Biochemist: The target is a bacterial DNA gyrase inhibitor, with this sequence: MDYEIRQAEKRNIAGFHMVGPWEKTVKQGFEQLMMWVDGNQVVPLEWIAVYYDNPDEVPAEKLRCDTVVSVPDNFTIPKNSEGVILTEIAGGQYATAVARVENHDFATPWYQFFNSLLQDNHYQIAAKPCFEVYLNNGTEDGYWDIEMYVPVQSK

The starting design is a 94-residue minibinder: GEPEARDLTPEETIEILAPYLDEQAEEFKEEVREEREELTDEELAEYARQQAIFAKYLLSYVYGKEKGERLVLPEEQLEEFAEAFLEQLREAVA

Predicted structure:
Amino acid sequence: MDYEIRQAEKRNIAGFHMVGPWEKTVKQGFEQLMMWVDGNQVVPLEWIAVYYDNPDEVPAEKLRCDTVVSVPDNFTIPKNSEGVILTEIAGGQYATAVARVENHDFATPWYQFFNSLLQDNHYQIAAKPCFEVYLNNGTEDGYWDIEMYVPVQSK
Amino acid sequence: GEPEARDLTPEETIEILAPYLDEQAEEFKEEVREEREELTDEELAEYARQQAIFAKYLLSYVYGKEKGERLVLPEEQLEEFAEAFLEQLREAVA
Repeated sequence: MDYEIRQAEKRNIAGFHMVGPWEKTVKQGFEQLMMWVDGNQVVPLEWIAVYYDNPDEVPAEKLRCDTVVSVPDNFTIPKNSEGVILTEIAGGQYATAVARVENHDFATPWYQFFNSLLQDNHYQIAAKPCFEVYLNNGTEDGYWDIEMYVPVQSK
Repeated sequence: GEPEARDLTPEETIEILAPYLDEQAEEFKEEVREEREELTDEELAEYARQQAIFAKYLLSYVYGKEKGERLVLPEEQLEEFAEAFLEQLREAVA
């Protein structure tokens, strides 16, 4: 899989911390996020899933993710925002790749990306969360274009 | 324009949220039995609160749009419903 190394800016993010199997919690979390965004007239910049665990090492019921929007630096949490977190994705070096997901197979592009990165001679995966940015609305389009971010550091 | 927000009464909260939480508890029972994973009481409590928060947004979004009201679930009532749901989950994994 083709990827590039980029210096990413910090992102301020707001949304929901989810615990449980990602196939359920990512969906539920984005449903909850969409209802909060629309109901509180939030103006999102980007829609993002942040992944805090390795599913090969952590039982499904304990997996953690955040379903969030990126927001401007001056954003504050509105009233009636129970459960909403406001935090940030760290800036720094990331390997990035774009993939098109059809038939809801998000796992295949991520595995291909990780496998490519494990063969890199200059960079290793850093101990920070991975995330994906959704570039379109796949429920309308019939496919999802995603930009995958893996934190890296020089070997 | 946006309707004015108002707090739910305890009676409204029980009437609206309890059936949703009952349905979610039944789905959770099946998932736990399939995975055979043993969850701590703290993990069950976190899941219960997570589902109660989802029910809050579902309530505000669906009923707000249908009835022209912005309904607010006060934090104390949210915590009470999360605790009630936790009791259902404890029974499900017992």

Structural biologist: The structures and binding effects are all computed estimates that only experiments could confirm.

Biochemist: What happens when binder Leu71 is mutated to Val?

Structural biologist: Leu71 sits in a loop and has no lasting contact with the target. The variant is predicted to bind far better and becomes the working design. Val71 stays off the target too, though binder Glu75 now rests against target Glu82. The smaller side chain may let the loop settle differently.

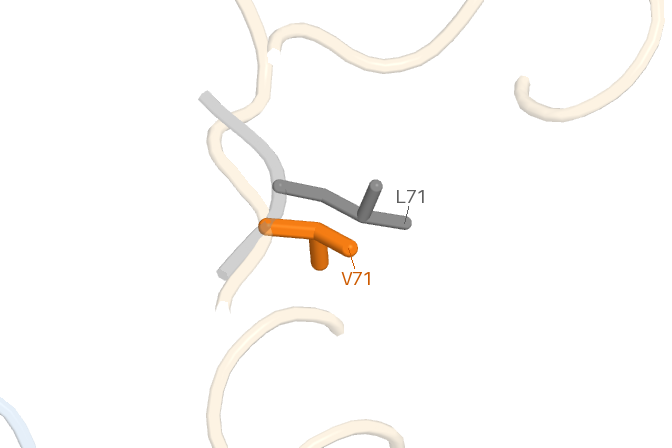
Leu71 to Val, with the old side chain gray and the new one orange; target residues, blue in close-ups, are too distant to appear here. Each close-up shows one of several predicted models, with close polar atoms joined by dashes; a bond that most other predictions lack is treated as absent in the text.

Biochemist: What about Tyr57 to Glu?

Structural biologist: Tyr57, on the binder's second helix, lies against target Phe16, Met35, Trp36, Ser81 and Glu82, and hydrogen-bonds to the Glu82 backbone. The calculation strongly disfavors the mutation and cannot place the binder reliably. A short, charged side chain probably cannot replace an aromatic ring in this largely hydrophobic pocket.

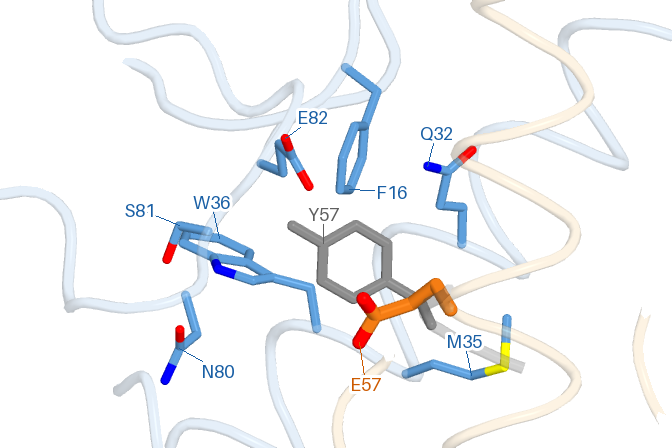
Tyr57 to Glu, with target residues including Phe16, Met35, Trp36 and Glu82.

Biochemist: And Gln51 to Ser, on the same helix?

Structural biologist: Gln51 hydrogen-bonds to target Gln28. The variant is expected to be a weaker binder, so Gln stays. Ser51 finds no steady partner on the target, presumably because it is too short to span the gap.

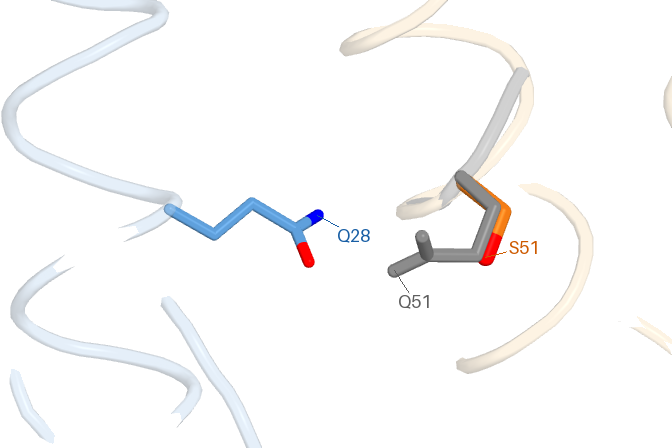
Gln51 to Ser, with target Gln28.

Biochemist: How does Lys65 to Arg fare?

Structural biologist: Lys65, late in the second helix, forms a salt bridge with target Asp38. The variant is a much poorer predicted binder. Arg65 keeps the charge but loses the bridge. Binder Phe54 and Tyr57 gain contacts with target Gln32, while contacts with target Lys24, Glu61 and Phe16 are lost elsewhere, suggesting that the bulkier group shifts the whole binder.

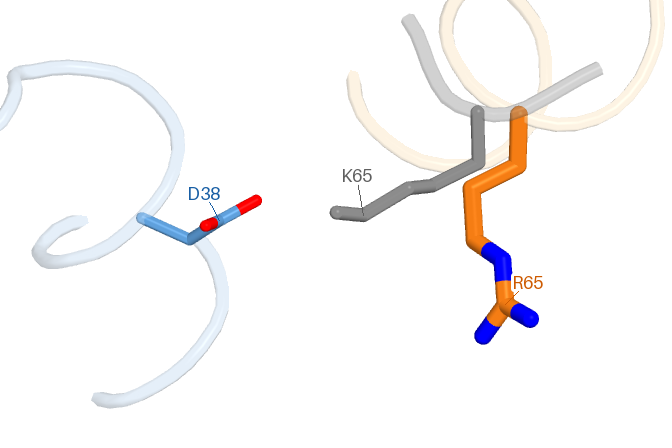
Lys65 to Arg, with target Asp38.

Biochemist: Suppose Gln24 to Lys comes together with Leu58 to Lys.

Structural biologist: Gln24, on the first helix, does not engage the target, while Leu58, on the second, leans on target Met35. Predicted binding is about the same, and neither mutation is kept. Binder Lys24 remains free and Lys58 still meets Met35, probably through the hydrocarbon part of its side chain. Binder Ile53 loses its contact with target Gly83.

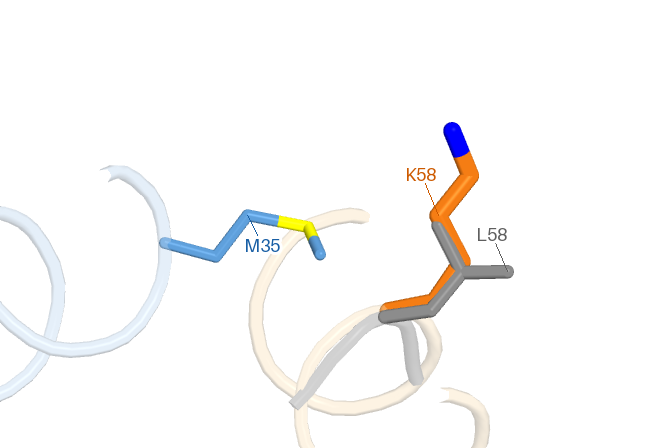
Leu58 to Lys, with target Met35.

Biochemist: What do Glu46 to Arg and Gly64 to Arg do?

Structural biologist: Both lie on the second helix, where Glu46 touches target Val19 and Gly64 has no partner. This variant is expected to be a stronger binder, and both mutations join the working design. Arg46 still touches Val19. Arg64 lies against target Asp38, forming a salt bridge and a hydrogen bond to its backbone, and binder Arg70 gains a hydrogen bond to the backbone of target Gly39. The new charge pairing is a plausible reason, though neither mutation is assessed alone.

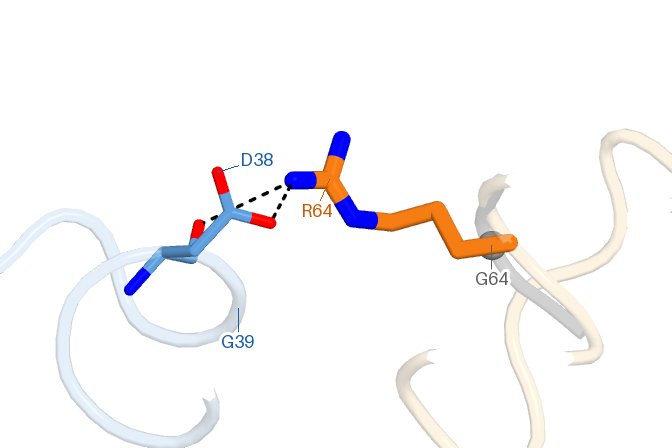
Gly64 to Arg, with target Asp38 and Gly39.

Biochemist: What if Lys56 is mutated to Ala?

Structural biologist: Lys56, on the second helix, runs alongside target Glu82 and forms a salt bridge with it. The calculation shows no clear preference, so Lys stays. Ala56 loses the contact, but binder Arg49 now bridges to Glu82, and binder Ile53 trades target Phe16 and Gly83 for Glu82. The replacement bridge may offset the loss.

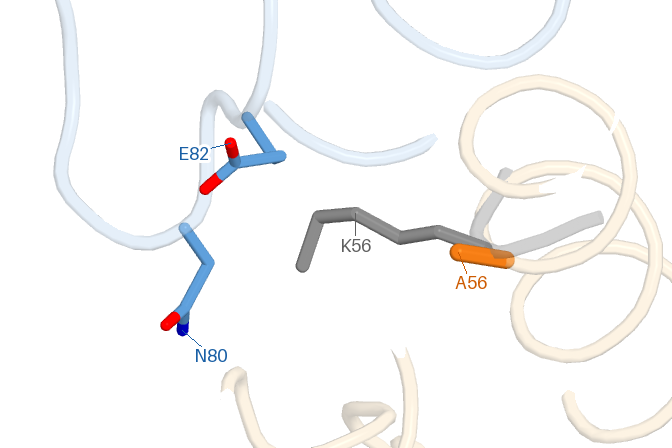
Lys56 to Ala, with target Asn80 and Glu82.

Biochemist: And Lys56 to Glu, paired with Glu2 to Asp?

Structural biologist: Lys56 has that bridge to target Glu82, and Glu2, in the binder's opening loop, only grazes target Gln41. The pair is predicted to bind far worse. Asp2 loses touch with the target, Glu56 hardly reaches Glu82, and the bridge from binder Lys65 to target Asp38 disappears. Since Ala is tolerated at position 56, repulsion between the acids seems likelier than simply missing the lysine, but Asp2 could contribute.

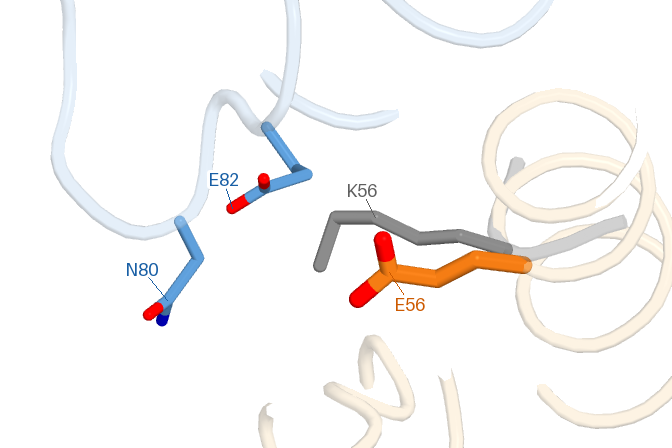
Lys56 to Glu, with target Asn80 and Glu82.

Biochemist: How about Arg46 to Leu with Tyr57 to Arg?

Structural biologist: Arg46 touches target Val19, and Tyr57 fills the pocket around target Phe16, Met35 and Trp36. The variant is expected to be a much weaker binder. Leu46 leaves Val19. Arg57 reaches target Gln32, Met35 and Trp36 but misses Phe16, and its hydrogen bond moves from the target's Glu82 backbone to that of Asn80. This fits a pocket that prefers a ring to a charge, although the two mutations cannot be separated.

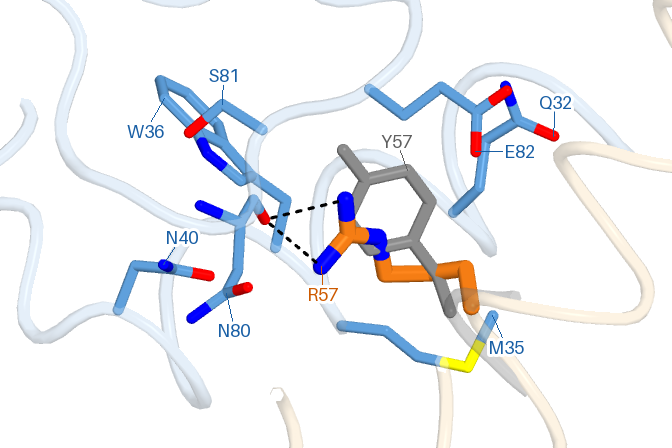
Tyr57 to Arg, with target residues including Gln32, Met35, Trp36 and Asn80.

Biochemist: What comes of Phe28 to Tyr and Arg36 to Gly?

Structural biologist: Neither binder residue, Phe28 on the first helix or Arg36 in the following loop, contacts the target steadily. The variant is favored by the calculation and becomes the working design. The new residues make no steady contact either, and the salt bridge from binder Glu43 to target Lys62 is lost. The contacts do not explain this gain.

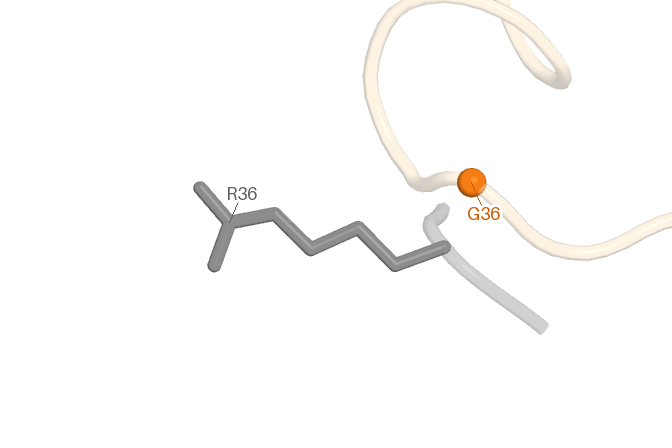
Arg36 to Gly, with the old binder laid onto the new pose and no target residue near enough to draw.

Biochemist: What does Phe54 to Tyr do?

Structural biologist: Phe54, midway along the second helix, sits against target Gln28, Gln32 and Met35. The variant is predicted to bind about equally well, so Phe remains. Tyr54 keeps those contacts and adds a hydrogen bond to target Glu31, which may only repay the cost of taking the polar groups away from water.

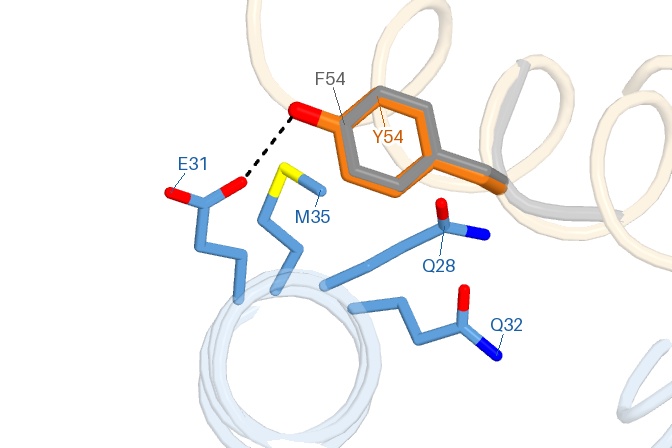
Phe54 to Tyr, with target Gln28, Glu31, Gln32 and Met35.

Biochemist: And Leu58 to Lys on its own?

Structural biologist: Leu58 still leans on target Met35. Predicted binding is essentially unchanged, and Leu stays. Lys58 preserves the contact, which suggests a partly exposed position where a carbon chain can touch methionine while the charged tip stays in water.

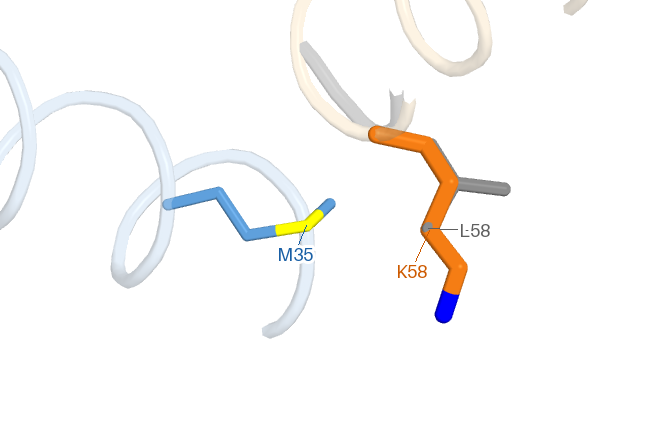
Leu58 to Lys, beside target Met35.

Biochemist: What happens with Glu75 to Asn?

Structural biologist: Glu75, on the third helix, rests against target Glu82 despite their like charges. The mutation is strongly disfavored by the calculation. Asn75 hydrogen-bonds to target Glu31 instead. Binder Lys56 loses its bridge to Glu82, and binder Tyr57 and Tyr61 lose target Ser81 and Met34, respectively, while contacts appear around target Glu61. The new hydrogen bond may draw the binder into a less favorable position.

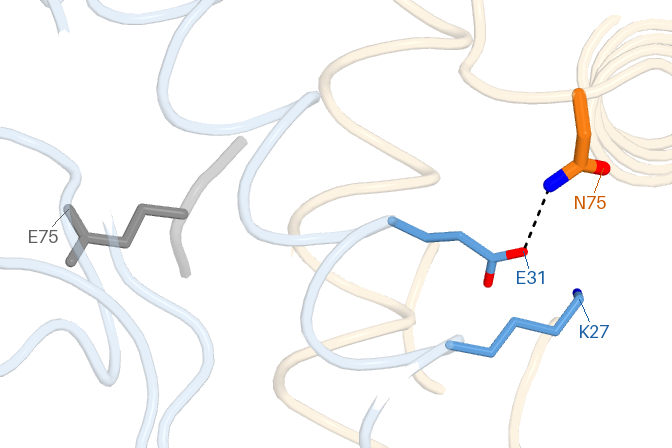
Glu75 to Asn, with the old binder laid onto the new pose, beside target Lys27 and Glu31.

Biochemist: What about Leu58 to Glu plus Val72 to Ile?

Structural biologist: Leu58 contacts target Met35, and Val72, in the loop before the third helix, contacts target Asn80. The variant is a comparable predicted binder and is not adopted. Both replacements keep their partners, and binder Tyr61 adds a contact with target Asp38. Both sites seem to allow some latitude.

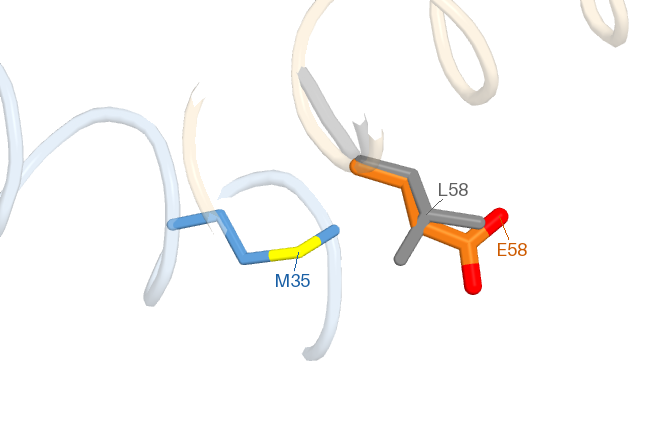
Leu58 to Glu, with target Met35.

Biochemist: And if Leu58 to Glu comes with Lys65 to Leu?

Structural biologist: Leu58 touches target Met35, while Lys65 bridges to target Asp38. Expected binding is much the same, so the working design stands. Glu58 holds on to Met35, but Leu65 leaves the target, and binder Arg64 sits less snugly against Asp38. The Lys65 bridge thus looks dispensable here, perhaps because Arg64 supplies a positive charge that was absent when Lys65 became Arg.

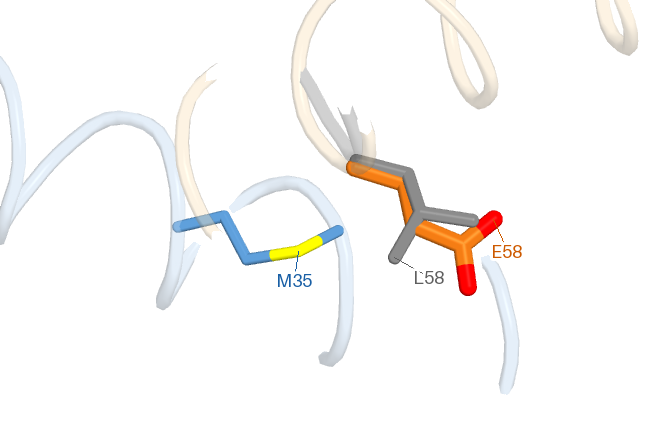
Leu58 to Glu, beside target Met35.

Biochemist: How do Glu2 to Asn and Glu75 to Ala fare?

Structural biologist: Glu2 brushes target Gln41, and Glu75 lies against target Glu82. The calculation rates the variant about even, and neither mutation is retained. Asn2 hydrogen-bonds to Gln41, and Ala75 still touches Glu82 without the like charge. Position 75 apparently needs no acid, so the trouble with Asn there more likely comes from its rearranged contacts.

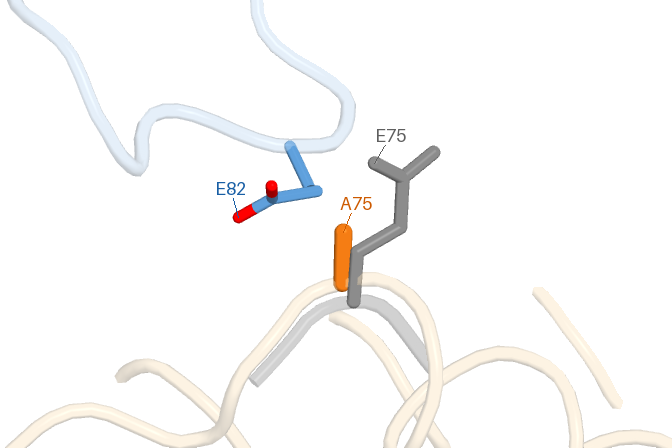
Glu75 to Ala, with target Glu82.

Biochemist: What about binder Glu31 to Asp with Gln51 to Glu?

Structural biologist: Glu31, on the first helix, forms a salt bridge with target Lys24, and Gln51 hydrogen-bonds to target Gln28. The variant is predicted to bind similarly and is set aside. The shorter Asp31 loses its bridge, while Glu51 keeps the bond to Gln28. Compared with Ser, this suggests that reach matters more than charge at position 51.

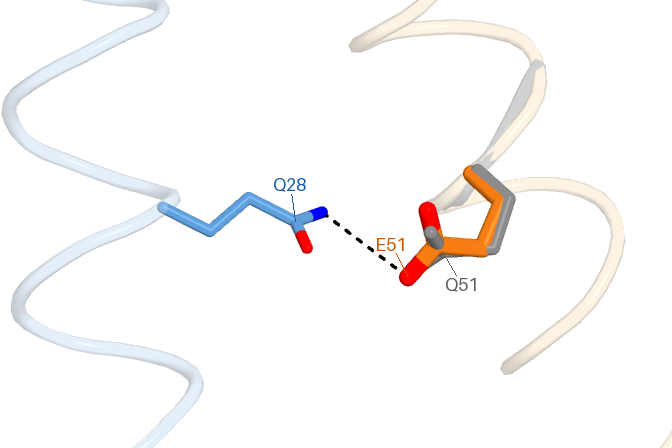
Gln51 to Glu, with target Gln28.

Biochemist: And Phe54 to His together with Leu58 to Lys?

Structural biologist: Phe54 covers target Gln28, Gln32 and Met35, and Leu58 also meets Met35. Predicted binding stays about level, leaving the working design as it is. His54 gives up Met35 but keeps both glutamines and hydrogen-bonds to Gln32, while Lys58 retains Met35. The polar bond may make up for the smaller ring.

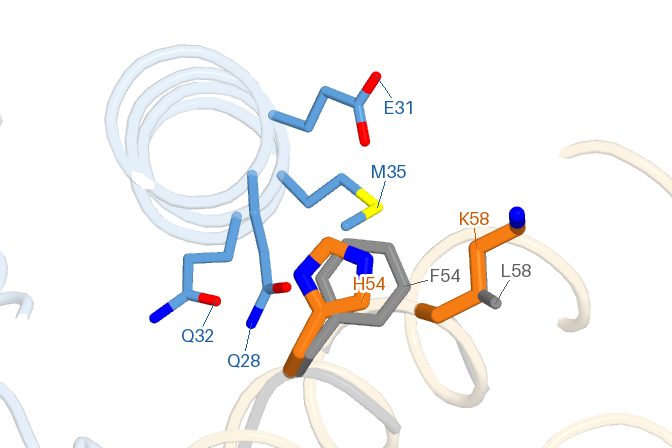
Phe54 to His and Leu58 to Lys, with target Gln28, Glu31, Gln32 and Met35.

Biochemist: Which design comes out best overall?

Structural biologist: The one carrying Phe28 to Tyr, Arg36 to Gly, Glu46 to Arg, Gly64 to Arg and Leu71 to Val. It has a confidently modelled interface and is predicted to bind far better than the starting design. Its sequence is: GEPEARDLTPEETIEILAPYLDEQAEEYKEEVREEGEELTDEELARYARQQAIFAKYLLSYVYRKEKGERVVLPEEQLEEFAEAFLEQLREAVA

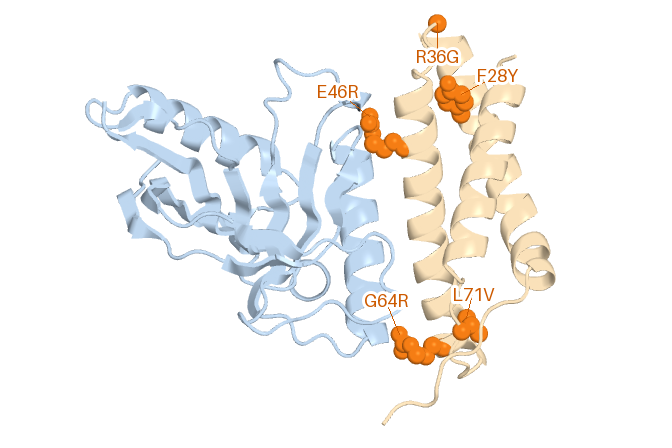
The final complex, with the target pale blue, the binder pale orange and the side chains that differ from the start as orange spheres.

Biochemist: So what does this target want from a binder?

Structural biologist: The predictions favor an interface carried by the binder's second helix. At its center is Tyr57, with its ring against target Phe16, Met35 and Trp36 and a hydrogen bond to the Glu82 backbone. Binder position 51 appears to need a polar side chain long enough to reach target Gln28. Position 54 accepts the rings of Phe, Tyr or His, and position 58 accepts Leu, Lys or Glu, all of which touch target Met35.

Around that center, the predictions favor positive charge facing the target's acids, such as Arg64, which arrives together with Arg46, at Asp38, and Lys56 or Arg49 at Glu82. They also favor Val71 and the pairing of Tyr28 with Gly36, so binder residues outside the interface deserve attention.

They argue against a charged residue at 57, Ser at 51, Asn at 75 and probably an acid at 56, as well as Arg at 65, at least without Arg64. An extra hydrogen bond does not by itself improve predicted binding, so each new contact should be weighed against what shifts elsewhere.